Client: The target is a DUF192 domain-containing protein from Myxococcia, possibly just one domain of it. The binder is a nanobody of 123 residues, numbered straight along the chain.
Target sequence: MKRGRIPCFTLMTALLVLACSNADSEPPPDAWVEIESKRIAVELAETPADQAKGLGYREDLPWNTGMYFTYDRPAFYSFWMKGMRFPIDIVWIRAGRIVDLHRDVPFEPGGNGPTLQPREIIDAVLEVPAGYAAANGWRIGNRVRLDRPNEASNPTH
Starting nanobody: QVQLVESGGGLVQAGGSLRLSCAASGSISNIIGMGWYRQAPGKERELVAAISNRTKTYYADSVKGRFTISRDNAKNTVYLQMNSLKPEDTAVYYCNFQEGPEDAGGGFPEDYWGKGTPVTVSS

The predicted pose of the binder on its target:
């Protein structure tokens, strides 16, 4: 339904029941990714369904956030921009290191956009807002650490 | 009902050569990658060589310079030429084909695996 968060204010009913907005709190991320002392809140894409959807059909991707894709074996995986509504940087990862970068990957409204493959085999991918990798000086060879909140919250096997 | 049929394995002396072939029987509409994996007794299956649909290749460090992966798209066949074989190359070798989704949607590829072909390199 609709977001009805705004009306909780006003002094007259403050003593009764105020359903204050939850606009100030963000849900905890699935995990964190750290690269060169920069810490990124991420959603995890670990199942085939989540990986197929990725960031498709979203309106935006906030700065300092991303989506982290994990795979059970290294391979040449293809990525595409289907359903994307904004450009991104794609960080290709193998064994905890950046092995390739595609910056400012464009999207195609109503279309599939480009299909991309890394120059190396990979076992993980980080997608962040376009320009984020350049802003943080990320480059091939940088270490990548995935920090999960705890093992009980692991969404996949 | 795709089946992958491997051939070319067997027993060979150290320093010898073998050529593995793997052909798909049936239809795979969108092959995005092919590879060879191996599994020695008591070890995990490991990637040996891979080739993408854009002709990028990968080789494990232990086989670089000795093994060559290639493909014949007209025959849906992948090959592994194995030269200068060592006893450490002894394993069951499996081929793998990766199929992308039928629609233009991205995502997790479907994997097809062969049943494996044993390679034994005697010293």
């Amino acid at each position: 339904m609709k977001r009805g968060r705004i009306p909780c204010f006003t002094l007259m009913t403050a003593l009764l029941v105020l359903a204050c907005s939850n606009a100030d709190s963000e849900p905890p991320p699935d995990a964190w990714v750290e690269i060169e002392s920069k810490r990124i809140a991420v959603e995890l894409a670990e199942t085939p369904a989540d990986q197929a959807k990725g960031l498709g059909y979203r309106e935006d991707l906030p700065w300092n956030t991303g989506m982290y894709f994990t795979y059970d074996r290294p391979a040449f995986y293809s990525f595409w921009m289907k359903g994307m509504r904004f450009p991104i940087d794609i960080v290709w990862i193998r064994a905890g290191r950046i092995v390739d970068l595609h910056r400012d990957v464009p999207f195609e409204p109503g279309g599939n956009g480009p299909t991309l493959q890394p120059r190396e085999i990979i076992d993980a991918v980080l997608e962040v807002p376009a320009g984020y990798a350049a802003a943080n000086g990320w480059r091939i060879g940088n270490r990548v650490r995935l920090d999960r909140p705890n093992e009980a919250s692991n969404p996949t096997h | 009902q795709v089946q992958l049929v491997e051939s070319g394995g067997g027993l060979v002396q150290a320093g010898g050569s073998l050529r593995l072939s793997c052909a798909a029987s049936g239809s795979i509409s969108n092959i995005i990658g092919m590879g060879w994996y191996r599994q020695a007794p008591g070890k995990e299956r490991e990637l040996v060589a891979a080739i993408s649909n854009r002709t990028k290749t990968y080789y494990a460090d232990s086989v670089k310079g000795r093994f060559t992966i290639s493909r014949d798209n007209a025959k849906n066949t992948v090959y592994l030429q194995m030269n200068s074989l060592k006893p450490e190359d002894t394993a069951v070798y499996y081929c793998n084909f990766q199929e992308g989704p039928e629609d233009a949607g991205g995502g997790f590829p479907e994997d097809y695996w062969g049943k494996g072909t044993p390679v034994t390199v005697s010293s």
What does the site on the target look like?

Consultant: It is mostly loop. One stretch runs from Arg73 to Met84 and is rich in aromatics: Phe76, Tyr77, Phe79 and Trp80. Beside it lie a second loop, with Gln117, Pro118, Arg119 and Ile121, and a short helical segment around Pro48, Gln51, Ala52 and Lys53. The surface is therefore greasy in places, with positive charge from Arg73, Lys82 and Arg119. Every verdict on binding here is read from modelled complexes and how convincing their interfaces look, not from any measurement.

Client: Start with the binder's CDR2. Does tyrosine in place of Lys56 reduce the binder's affinity for the target?

Consultant: No, predicted affinity increases, and by a large margin. With Lys56 the model finds no placement it can trust, so there are no old contacts to compare. Tyr56 lies against the target's Phe76, Pro118 and Arg119. A likely reason is that an uncharged aromatic ring suits Phe76 and Pro118, while lysine brings positive charge close to Arg119. This mutant becomes the incumbent.

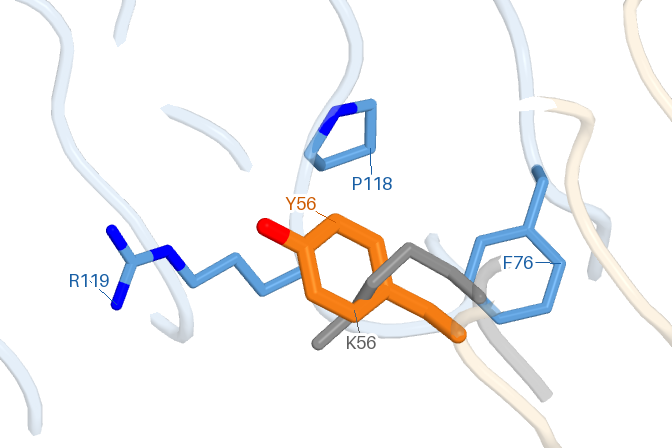
Tyrosine in place of Lys56, with the old side chain in gray, the new one in orange and the target's Phe76, Pro118 and Arg119 in blue. These views use one predicted model apiece and draw its polar contacts as dashes; the text goes by what most predictions agree on, which may be fewer bonds.

Client: Next, CDR1. What's the likely effect of tyrosine in place of Ile32?

Consultant: Likely no real change in binding, so the incumbent stays. Ile32 rests on the target's Tyr77 and Ser78, and its backbone hydrogen-bonds to Gln117. Tyr32 keeps Ser78 and the backbone bond but exchanges Tyr77 for Thr115. Elsewhere, the binder's Phe108 loses its contact with Gln51. The surviving backbone bond may explain the tolerance, since it doesn't depend on the side chain.

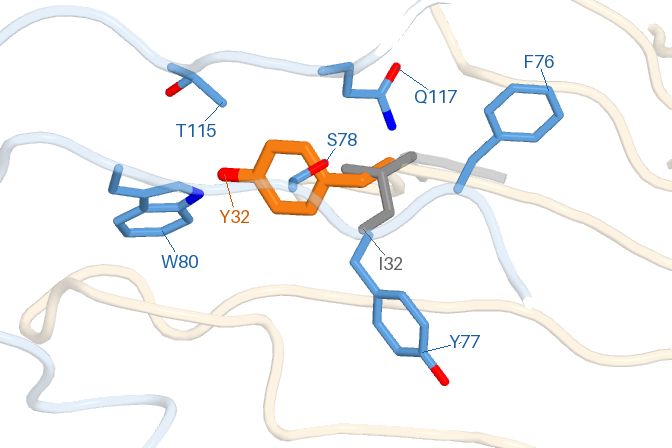
Tyrosine in place of Ile32, shown near the target's Tyr77, Ser78, Thr115 and Gln117.

Client: Now two changes together: leucine in place of Tyr58 in CDR2, and arginine in place of Glu102 in CDR3. Up, down, or flat?

Consultant: Down, and steeply, by prediction. In the incumbent, Tyr58 covers the target's Phe76 and Ile121, while Glu102 makes only light contact with Lys82. In the mutant the model no longer settles on a credible pose, so neither new residue has contacts worth reading. Arginine probably suits the neighborhood of Lys82 poorly, as like charges repel, but leucine also removes an aromatic ring. The pair doesn't show which change does the harm. Neither is kept.

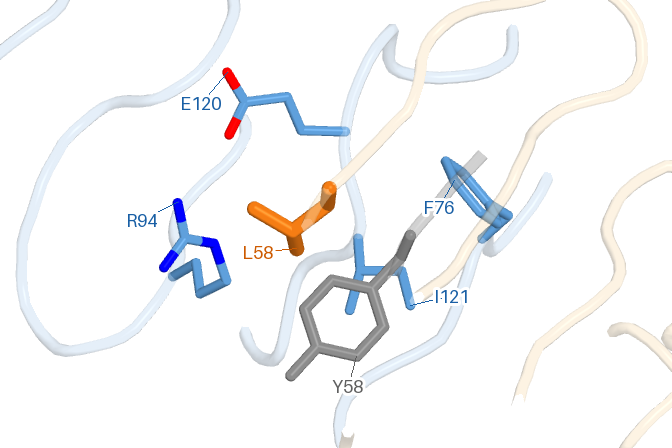
Leucine in place of Tyr58, shown with the target's Phe76 and Ile121.

Client: Another pair: leucine in place of Ser52 in CDR2 and valine in place of Phe108 in CDR3. Does it raise, lower, or preserve binding to the target?

Consultant: It lowers it, with a large predicted loss. Ser52 sits against the target's Phe76 and hydrogen-bonds to Gln117. Phe108, at the other side of the interface, covers Pro48, Gln51 and Ala52. The mutant again has no dependable pose. Leucine cannot make the side-chain hydrogen bond and valine offers less surface than phenylalanine, so either could plausibly be at fault. The incumbent stands.

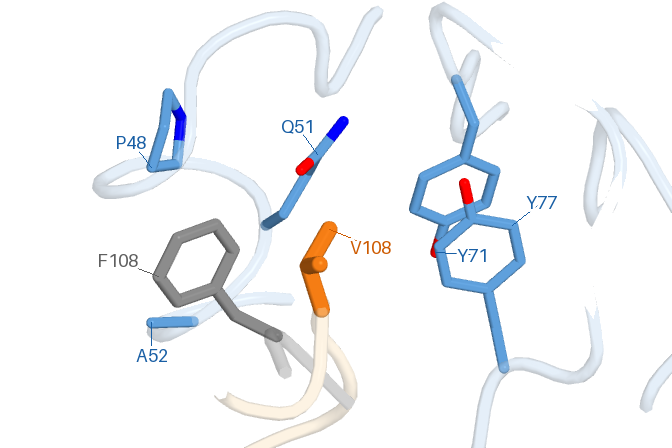
Valine in place of Phe108, shown near the target's Pro48, Gln51 and Ala52.

Client: Take position 52 alone, then. Does arginine in place of Ser52 reduce the binder's affinity for the target?

Consultant: Yes, predicted affinity falls sharply, and this time a single change is responsible. The contacts with Phe76 and Gln117 go, along with any trustworthy pose. Arginine can still hydrogen-bond, so losing that ability isn't the whole story. The likelier problem is size, perhaps with added charge: both arginine and leucine are much bulkier than serine. Ser52 remains in the incumbent.

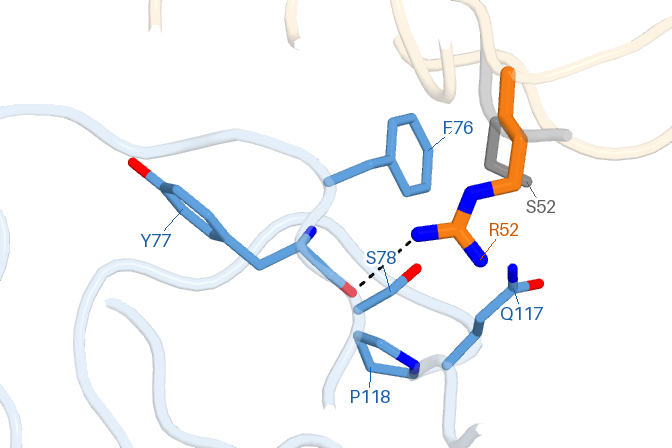
Arginine in place of Ser52, shown with the target's Phe76 and Gln117 among its neighbors.

Client: What's the likely effect of leucine in place of Arg54 in CDR2 together with leucine in place of Gln98 in CDR3?

Consultant: Likely a gain in binding, a plain one, and both changes are carried forward. Neither site is a strong contact. Arg54 grazes the target's Thr115 and Gln117, and Leu54 grazes only Gln117. Gln98 brushes Arg73, Ala75, Phe76 and Tyr77; Leu98 keeps all but Tyr77. The backbone of the binder's Asp103 also gains a hydrogen bond to Lys82. Leucine at 98 may simply be a better match for Ala75 and Phe76, but these light contacts don't fully explain the gain or divide the credit.

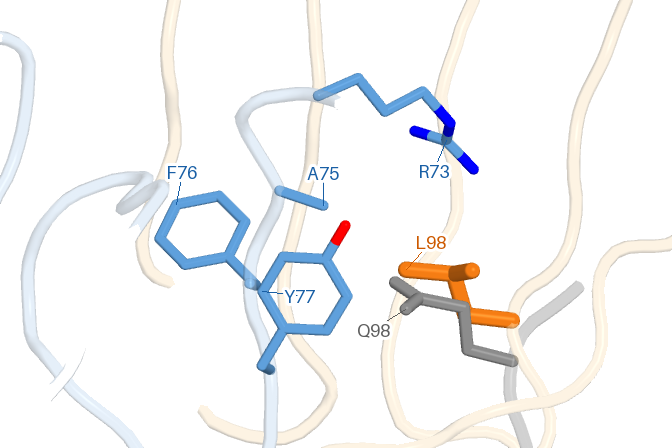
Leucine in place of Gln98, shown with the target's Arg73, Ala75, Phe76 and Tyr77.

Client: Back to CDR3. Answer with up, down, or flat: how does tyrosine in place of Glu102 affect binding?

Consultant: Flat, by prediction, so Glu102 stays. In this incumbent Glu102 only skims the target's Trp80, whereas Tyr102 forms a backbone hydrogen bond to it. Gly107 gains a backbone-to-backbone bond with Gln51, and the binder's Trp113 settles on Arg73. Against that, Asp103 loses its backbone bond to Lys82. Gains and losses may roughly cancel.

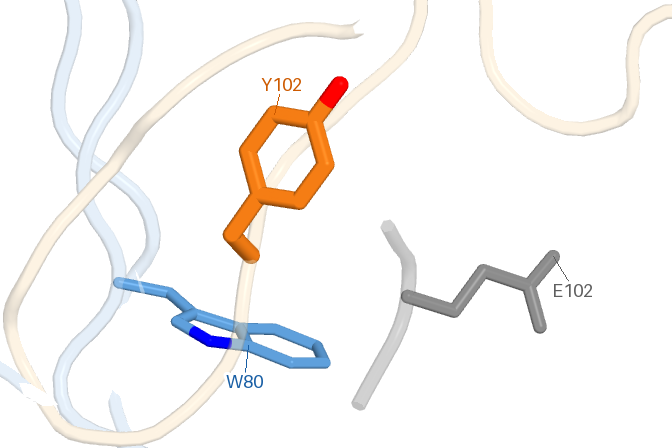
Tyrosine in place of Glu102 beside the target's Trp80, with the old binder laid onto the new pose.

Client: Indicate whether tryptophan in place of Tyr56, combined with glutamine in place of Glu102, raises, lowers, or preserves binding.

Consultant: It preserves it, as far as the models tell, and the incumbent is unchanged. Trp56 still covers the target's Phe76 and Arg119 but leaves Pro118. Gln102 touches Trp80 as lightly as Glu102 does. Gly105 and Gly107 gain backbone-to-backbone bonds with Lys82 and Gln51, while Asp103 loses its backbone bond to Lys82. Tryptophan is also a large aromatic, which may be why it can stand in for tyrosine.

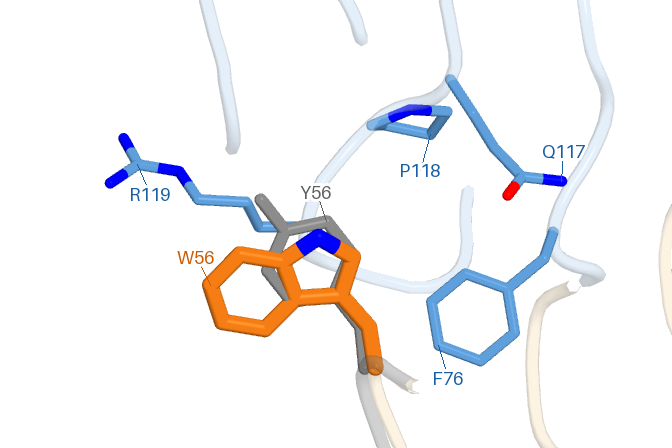
Tryptophan in place of Tyr56, shown with the target's Phe76, Pro118 and Arg119.

Client: Four changes at once: valine in place of Ile32 in CDR1 and, in CDR3, phenylalanine in place of Asp103, arginine in place of Gly106 and tyrosine in place of Phe108. Does this reduce the binder's affinity for the target?

Consultant: No, predicted affinity seems steady, and none of the four is adopted. Val32 gives up Tyr77 but keeps Ser78 and the backbone bond to Gln117. Phe103 loses both the backbone bond and the salt bridge that Asp103 makes with Lys82. Arg106, replacing a glycine with only slight contacts, lies on Trp80, bonds to its backbone and forms a salt bridge with Glu127. Tyr108 holds Pro48 and Gln51 as Phe108 does. One charge pairing lost and another gained may balance out.

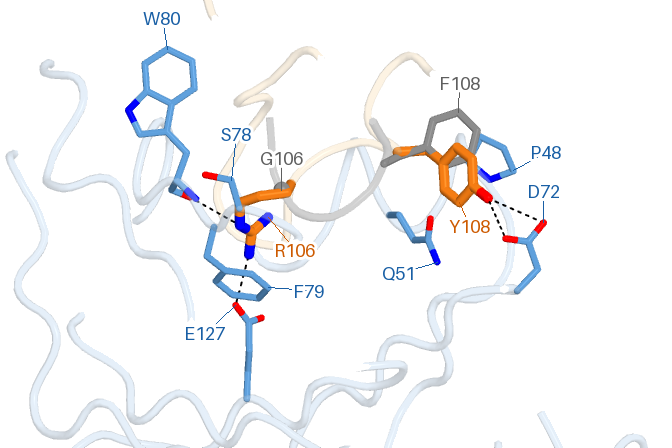
Arginine in place of Gly106 and tyrosine in place of Phe108, shown with the target's Pro48, Gln51, Trp80 and Glu127.

Client: What's the likely effect of tyrosine in place of Ala50 in CDR2 with tyrosine in place of Gly106 in CDR3?

Consultant: Likely a loss in binding, and a large one, so the incumbent holds. The contacts alone wouldn't suggest it. Tyr50 still meets the target's Phe76, as Ala50 does, and Tyr106 gains broad contact with Gln51, Gly54, Phe69 and Phe79. Extra bulk at two small positions may strain the fit. Arginine at 106 does no net harm within its group of four, however, so size at that position isn't a sufficient explanation.

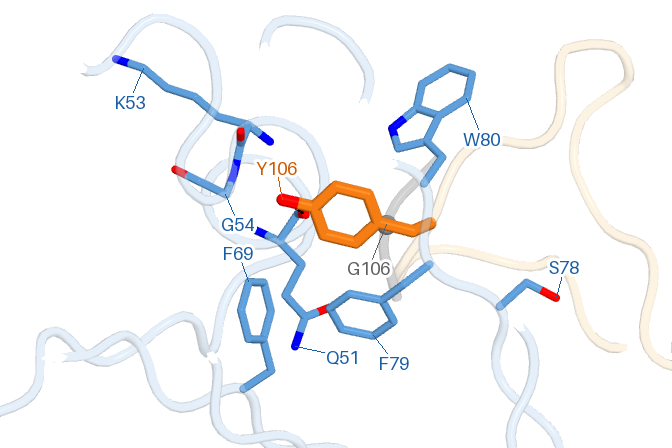
Tyrosine in place of Gly106, shown with the target's Gln51, Gly54, Phe69 and Phe79.

Client: Two more in CDR2: leucine in place of Ile51 and leucine in place of Tyr56. Up, down, or flat?

Consultant: Down, by a wide predicted margin; neither is kept. Leu51 grazes the target's Phe76 just as Ile51 does. Leu56 stays on Phe76 and Arg119 but loses Pro118. Farther away, Ser52 loses its hydrogen bond to Gln117, Ile32 its contact with Tyr77, and Asp103 its backbone bond to Lys82. New contacts from Tyr37 to the backbone of Pro74, Leu47 to Ile121 and Trp113 to Arg73 don't make up for it. Leucine's lack of an aromatic ring at 56 is a reasonable suspect, though the pair doesn't prove it.

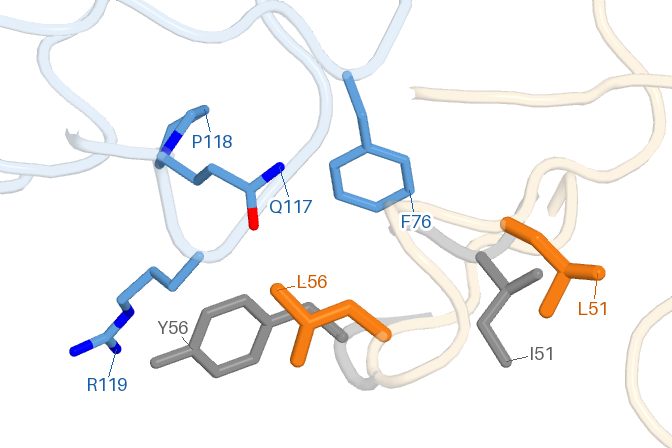
Leucine in place of Tyr56 and of Ile51, shown with the target's Phe76, Pro118 and Arg119.

Client: Does leucine in place of Ile32, together with phenylalanine in place of Tyr56, raise, lower, or preserve binding?

Consultant: It lowers it, a plain predicted loss, and the incumbent remains. Leu32 gives up the target's Tyr77 while keeping Ser78 and the backbone bond to Gln117. Phe56 touches the same three residues as Tyr56. The contacts don't account for the drop: valine and tyrosine at 32 also leave Tyr77, without a net penalty in their own mutants. Phenylalanine lacks tyrosine's polar hydroxyl, which may matter, but that is only a guess.

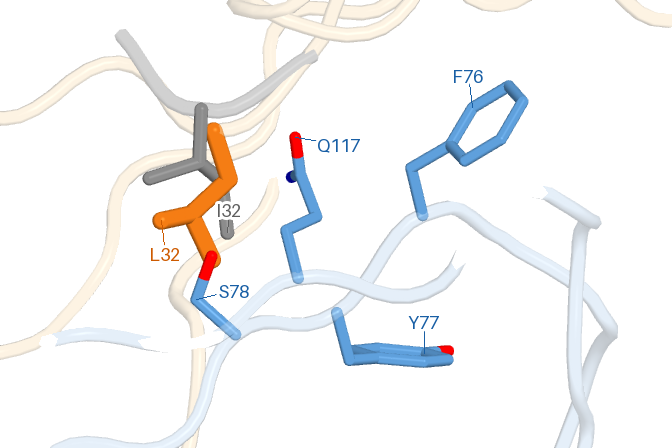
Leucine in place of Ile32, shown with the target's Tyr77, Ser78 and Gln117.

Client: In CDR3, does tyrosine in place of Pro101 with glycine in place of Ala104 reduce the binder's affinity for the target?

Consultant: No, predicted affinity increases clearly, and both changes join the incumbent. Tyr101 skims the target's Trp80 much as Pro101 does. Ala104 lightly touches Ala52 and Trp80, whereas Gly104 forms a backbone-to-backbone bond with Lys82. Gly105 and Gly106 add similar bonds with Lys53 and Trp80, and Glu102 now rests on Trp80. The cost is Asp103's backbone bond to Lys82. Glycine, having no side chain, may let the loop's backbone come closer, though the two changes aren't separated.

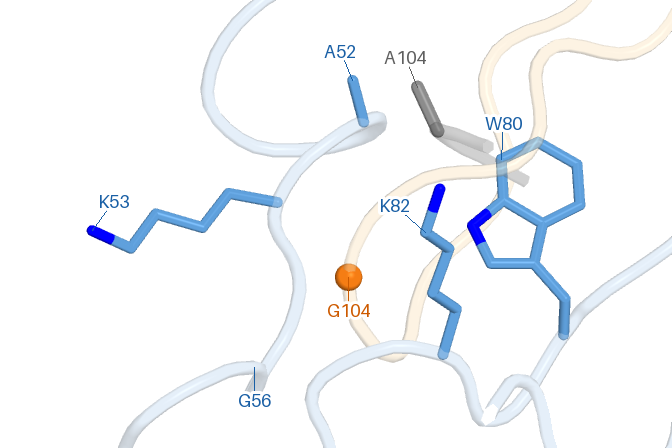
Glycine in place of Ala104, shown with the target's Ala52, Trp80 and Lys82 and with the old binder laid onto the new pose.

Client: What's the likely effect of tyrosine in place of Ile32 with phenylalanine in place of Leu98?

Consultant: Likely a large loss in binding, so both are dropped. Tyr32 again trades the target's Tyr77 for Thr115 and keeps its backbone bond to Gln117. Phe98 moves onto Tyr77, away from Arg73, Ala75 and Phe76. The backbone bonds from Gly105, Gly106 and Gly107 to Lys53, Trp80 and Gln51 all disappear. Tyrosine at 32 is neutral alone in an earlier incumbent, so suspicion leans toward the bulkier ring at 98, without settling it.

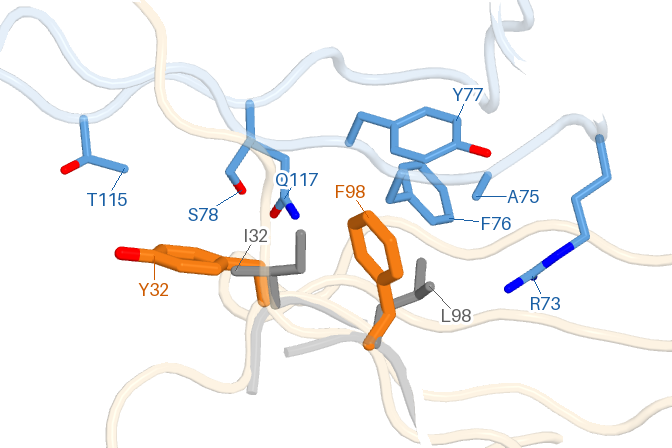
Tyrosine in place of Ile32 and phenylalanine in place of Leu98, shown with the target's Ala75, Phe76, Tyr77 and Thr115.

Client: Answer with up, down, or flat: how does tryptophan in place of Tyr56 plus tyrosine in place of Glu102 affect binding?

Consultant: Flat, on the predictions, and the incumbent stays. Trp56 once more keeps the target's Phe76 and Arg119 without Pro118. Glu102 rests on Trp80; Tyr102 does too, and also reaches Ser78 and Thr115. The binder's Asn53 gains a hydrogen bond to Gln117. The added contacts bring no visible benefit, and nothing in them explains why.

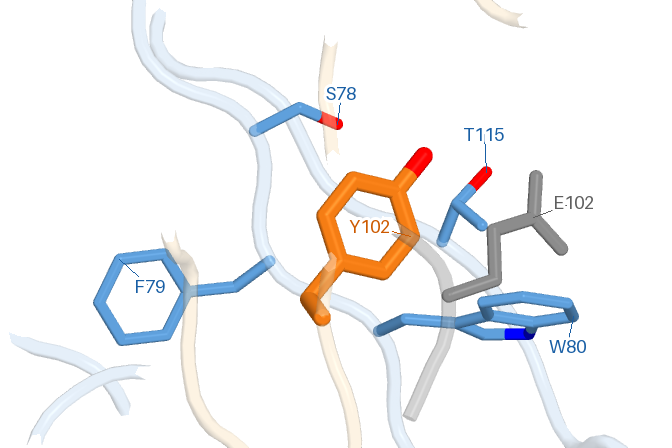
Tyrosine in place of Glu102, shown with the target's Ser78, Trp80 and Thr115.

Client: Four together: glutamine in place of Gly33 in CDR1 and, in CDR3, phenylalanine in place of Tyr101, histidine in place of Phe108 and threonine in place of Pro109. Does this raise, lower, or preserve binding?

Consultant: It raises it, a plain predicted gain, and all four are carried forward. Gly33 has no steady contact, but Gln33 lies against the target's Ala75 and Phe76, and its side chain hydrogen-bonds to the backbone of Phe76. Phe101 loses Tyr101's slight touch on Trp80. His108 keeps Pro48, Gln51 and Ala52, and Thr109 keeps Tyr77. Asn53 now bonds to Gln117, and Glu102 to Ser78. Contacts from Tyr37 and Asn96 to Arg73 are lost, as is Gly105's backbone bond with Lys53. Glutamine's polar side chain is a plausible contributor, but the four aren't tested apart.

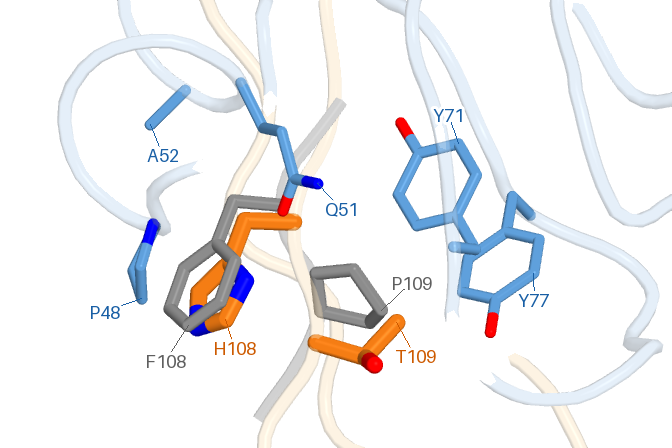
Histidine in place of Phe108 and threonine in place of Pro109, shown with the target's Pro48, Gln51, Ala52 and Tyr77.

Client: Does isoleucine in place of Gly105 in CDR3 reduce the binder's affinity for the target?

Consultant: Yes, predicted affinity decreases plainly, and Gly105 stays. Its backbone pairs with that of the target's Trp80. Ile105 pairs with Ala52 instead and lies over Lys53, Lys82 and Met84, while Gly106 gains a backbone bond with Gln51. In exchange, Ile32 leaves Tyr77 and Ser78, and Glu102 loses its hydrogen bond to Ser78. The added side chain probably shifts the loop, at the expense of contacts elsewhere.

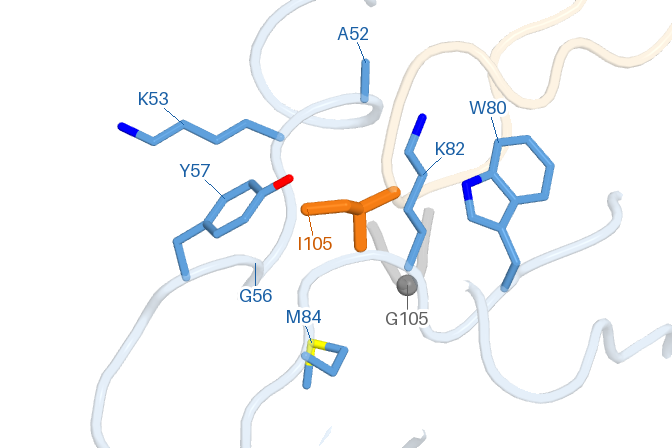
Isoleucine in place of Gly105, shown with the target's Ala52, Lys53, Trp80, Lys82 and Met84 and with the old binder laid onto the new pose.

Client: Which design stands as the overall best?

Consultant: The incumbent with Tyr56, Leu54, Leu98, Gly104, Gln33, Phe101, His108 and Thr109. It is predicted to be far better than the start, with a confident modelled interface.
Best design: QVQLVESGGGLVQAGGSLRLSCAASGSISNIIQMGWYRQAPGKERELVAAISNLTYTYYADSVKGRFTISRDNAKNTVYLQMNSLKPEDTAVYYCNFLEGFEDGGGGHTEDYWGKGTPVTVSS

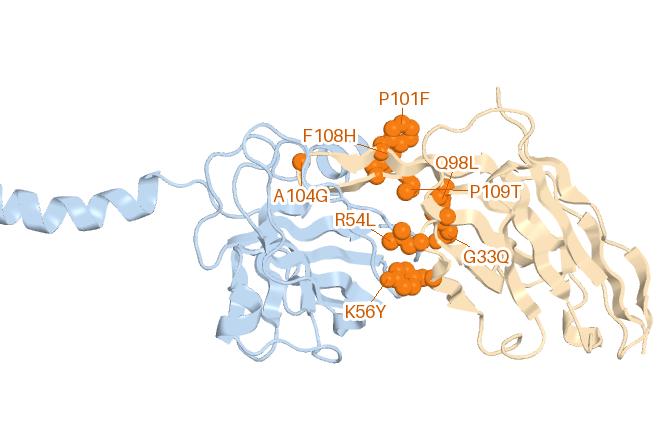
The whole modelled complex, with the target in pale blue, the binder in pale orange and the side chains that differ from the start as orange spheres.

Client: What does this target want from a binder?

Consultant: The predictions favor a large aromatic at 56, against Phe76 and Arg119. Tyrosine serves well and tryptophan holds level; leucine and phenylalanine appear only in losing pairs. Position 52 should stay small and polar, since serine meets Phe76 and Gln117 and arginine alone is ruinous. Tyr58 covers Phe76 and Ile121 and is best kept, though its only replacement is tested alongside another change.

In CDR1, position 32 is forgiving, with its backbone bond to Gln117 persisting through every side chain tried. Glutamine at 33 looks useful for reaching Phe76, within a group that gains.

In CDR3, the glycines from 104 to 107 let the backbone pair with the target around Gln51, Trp80 and Lys82. Isoleucine at 105 is a clear warning against bulk there, while 106 gives a mixed picture. Position 108 accepts phenylalanine, tyrosine or histidine against Pro48 and Gln51; valine is doubtful. Leucine at 98 belongs to a winning pair, and phenylalanine there is suspect. Position 102 takes glutamate, glutamine or tyrosine about equally, but arginine near Lys82 is a poor bet. Asp111 is worth keeping for its salt bridge with Arg73. Above all, more contact doesn't guarantee a better prediction: tyrosine at 106 gains plenty, in a mutant that fares far worse.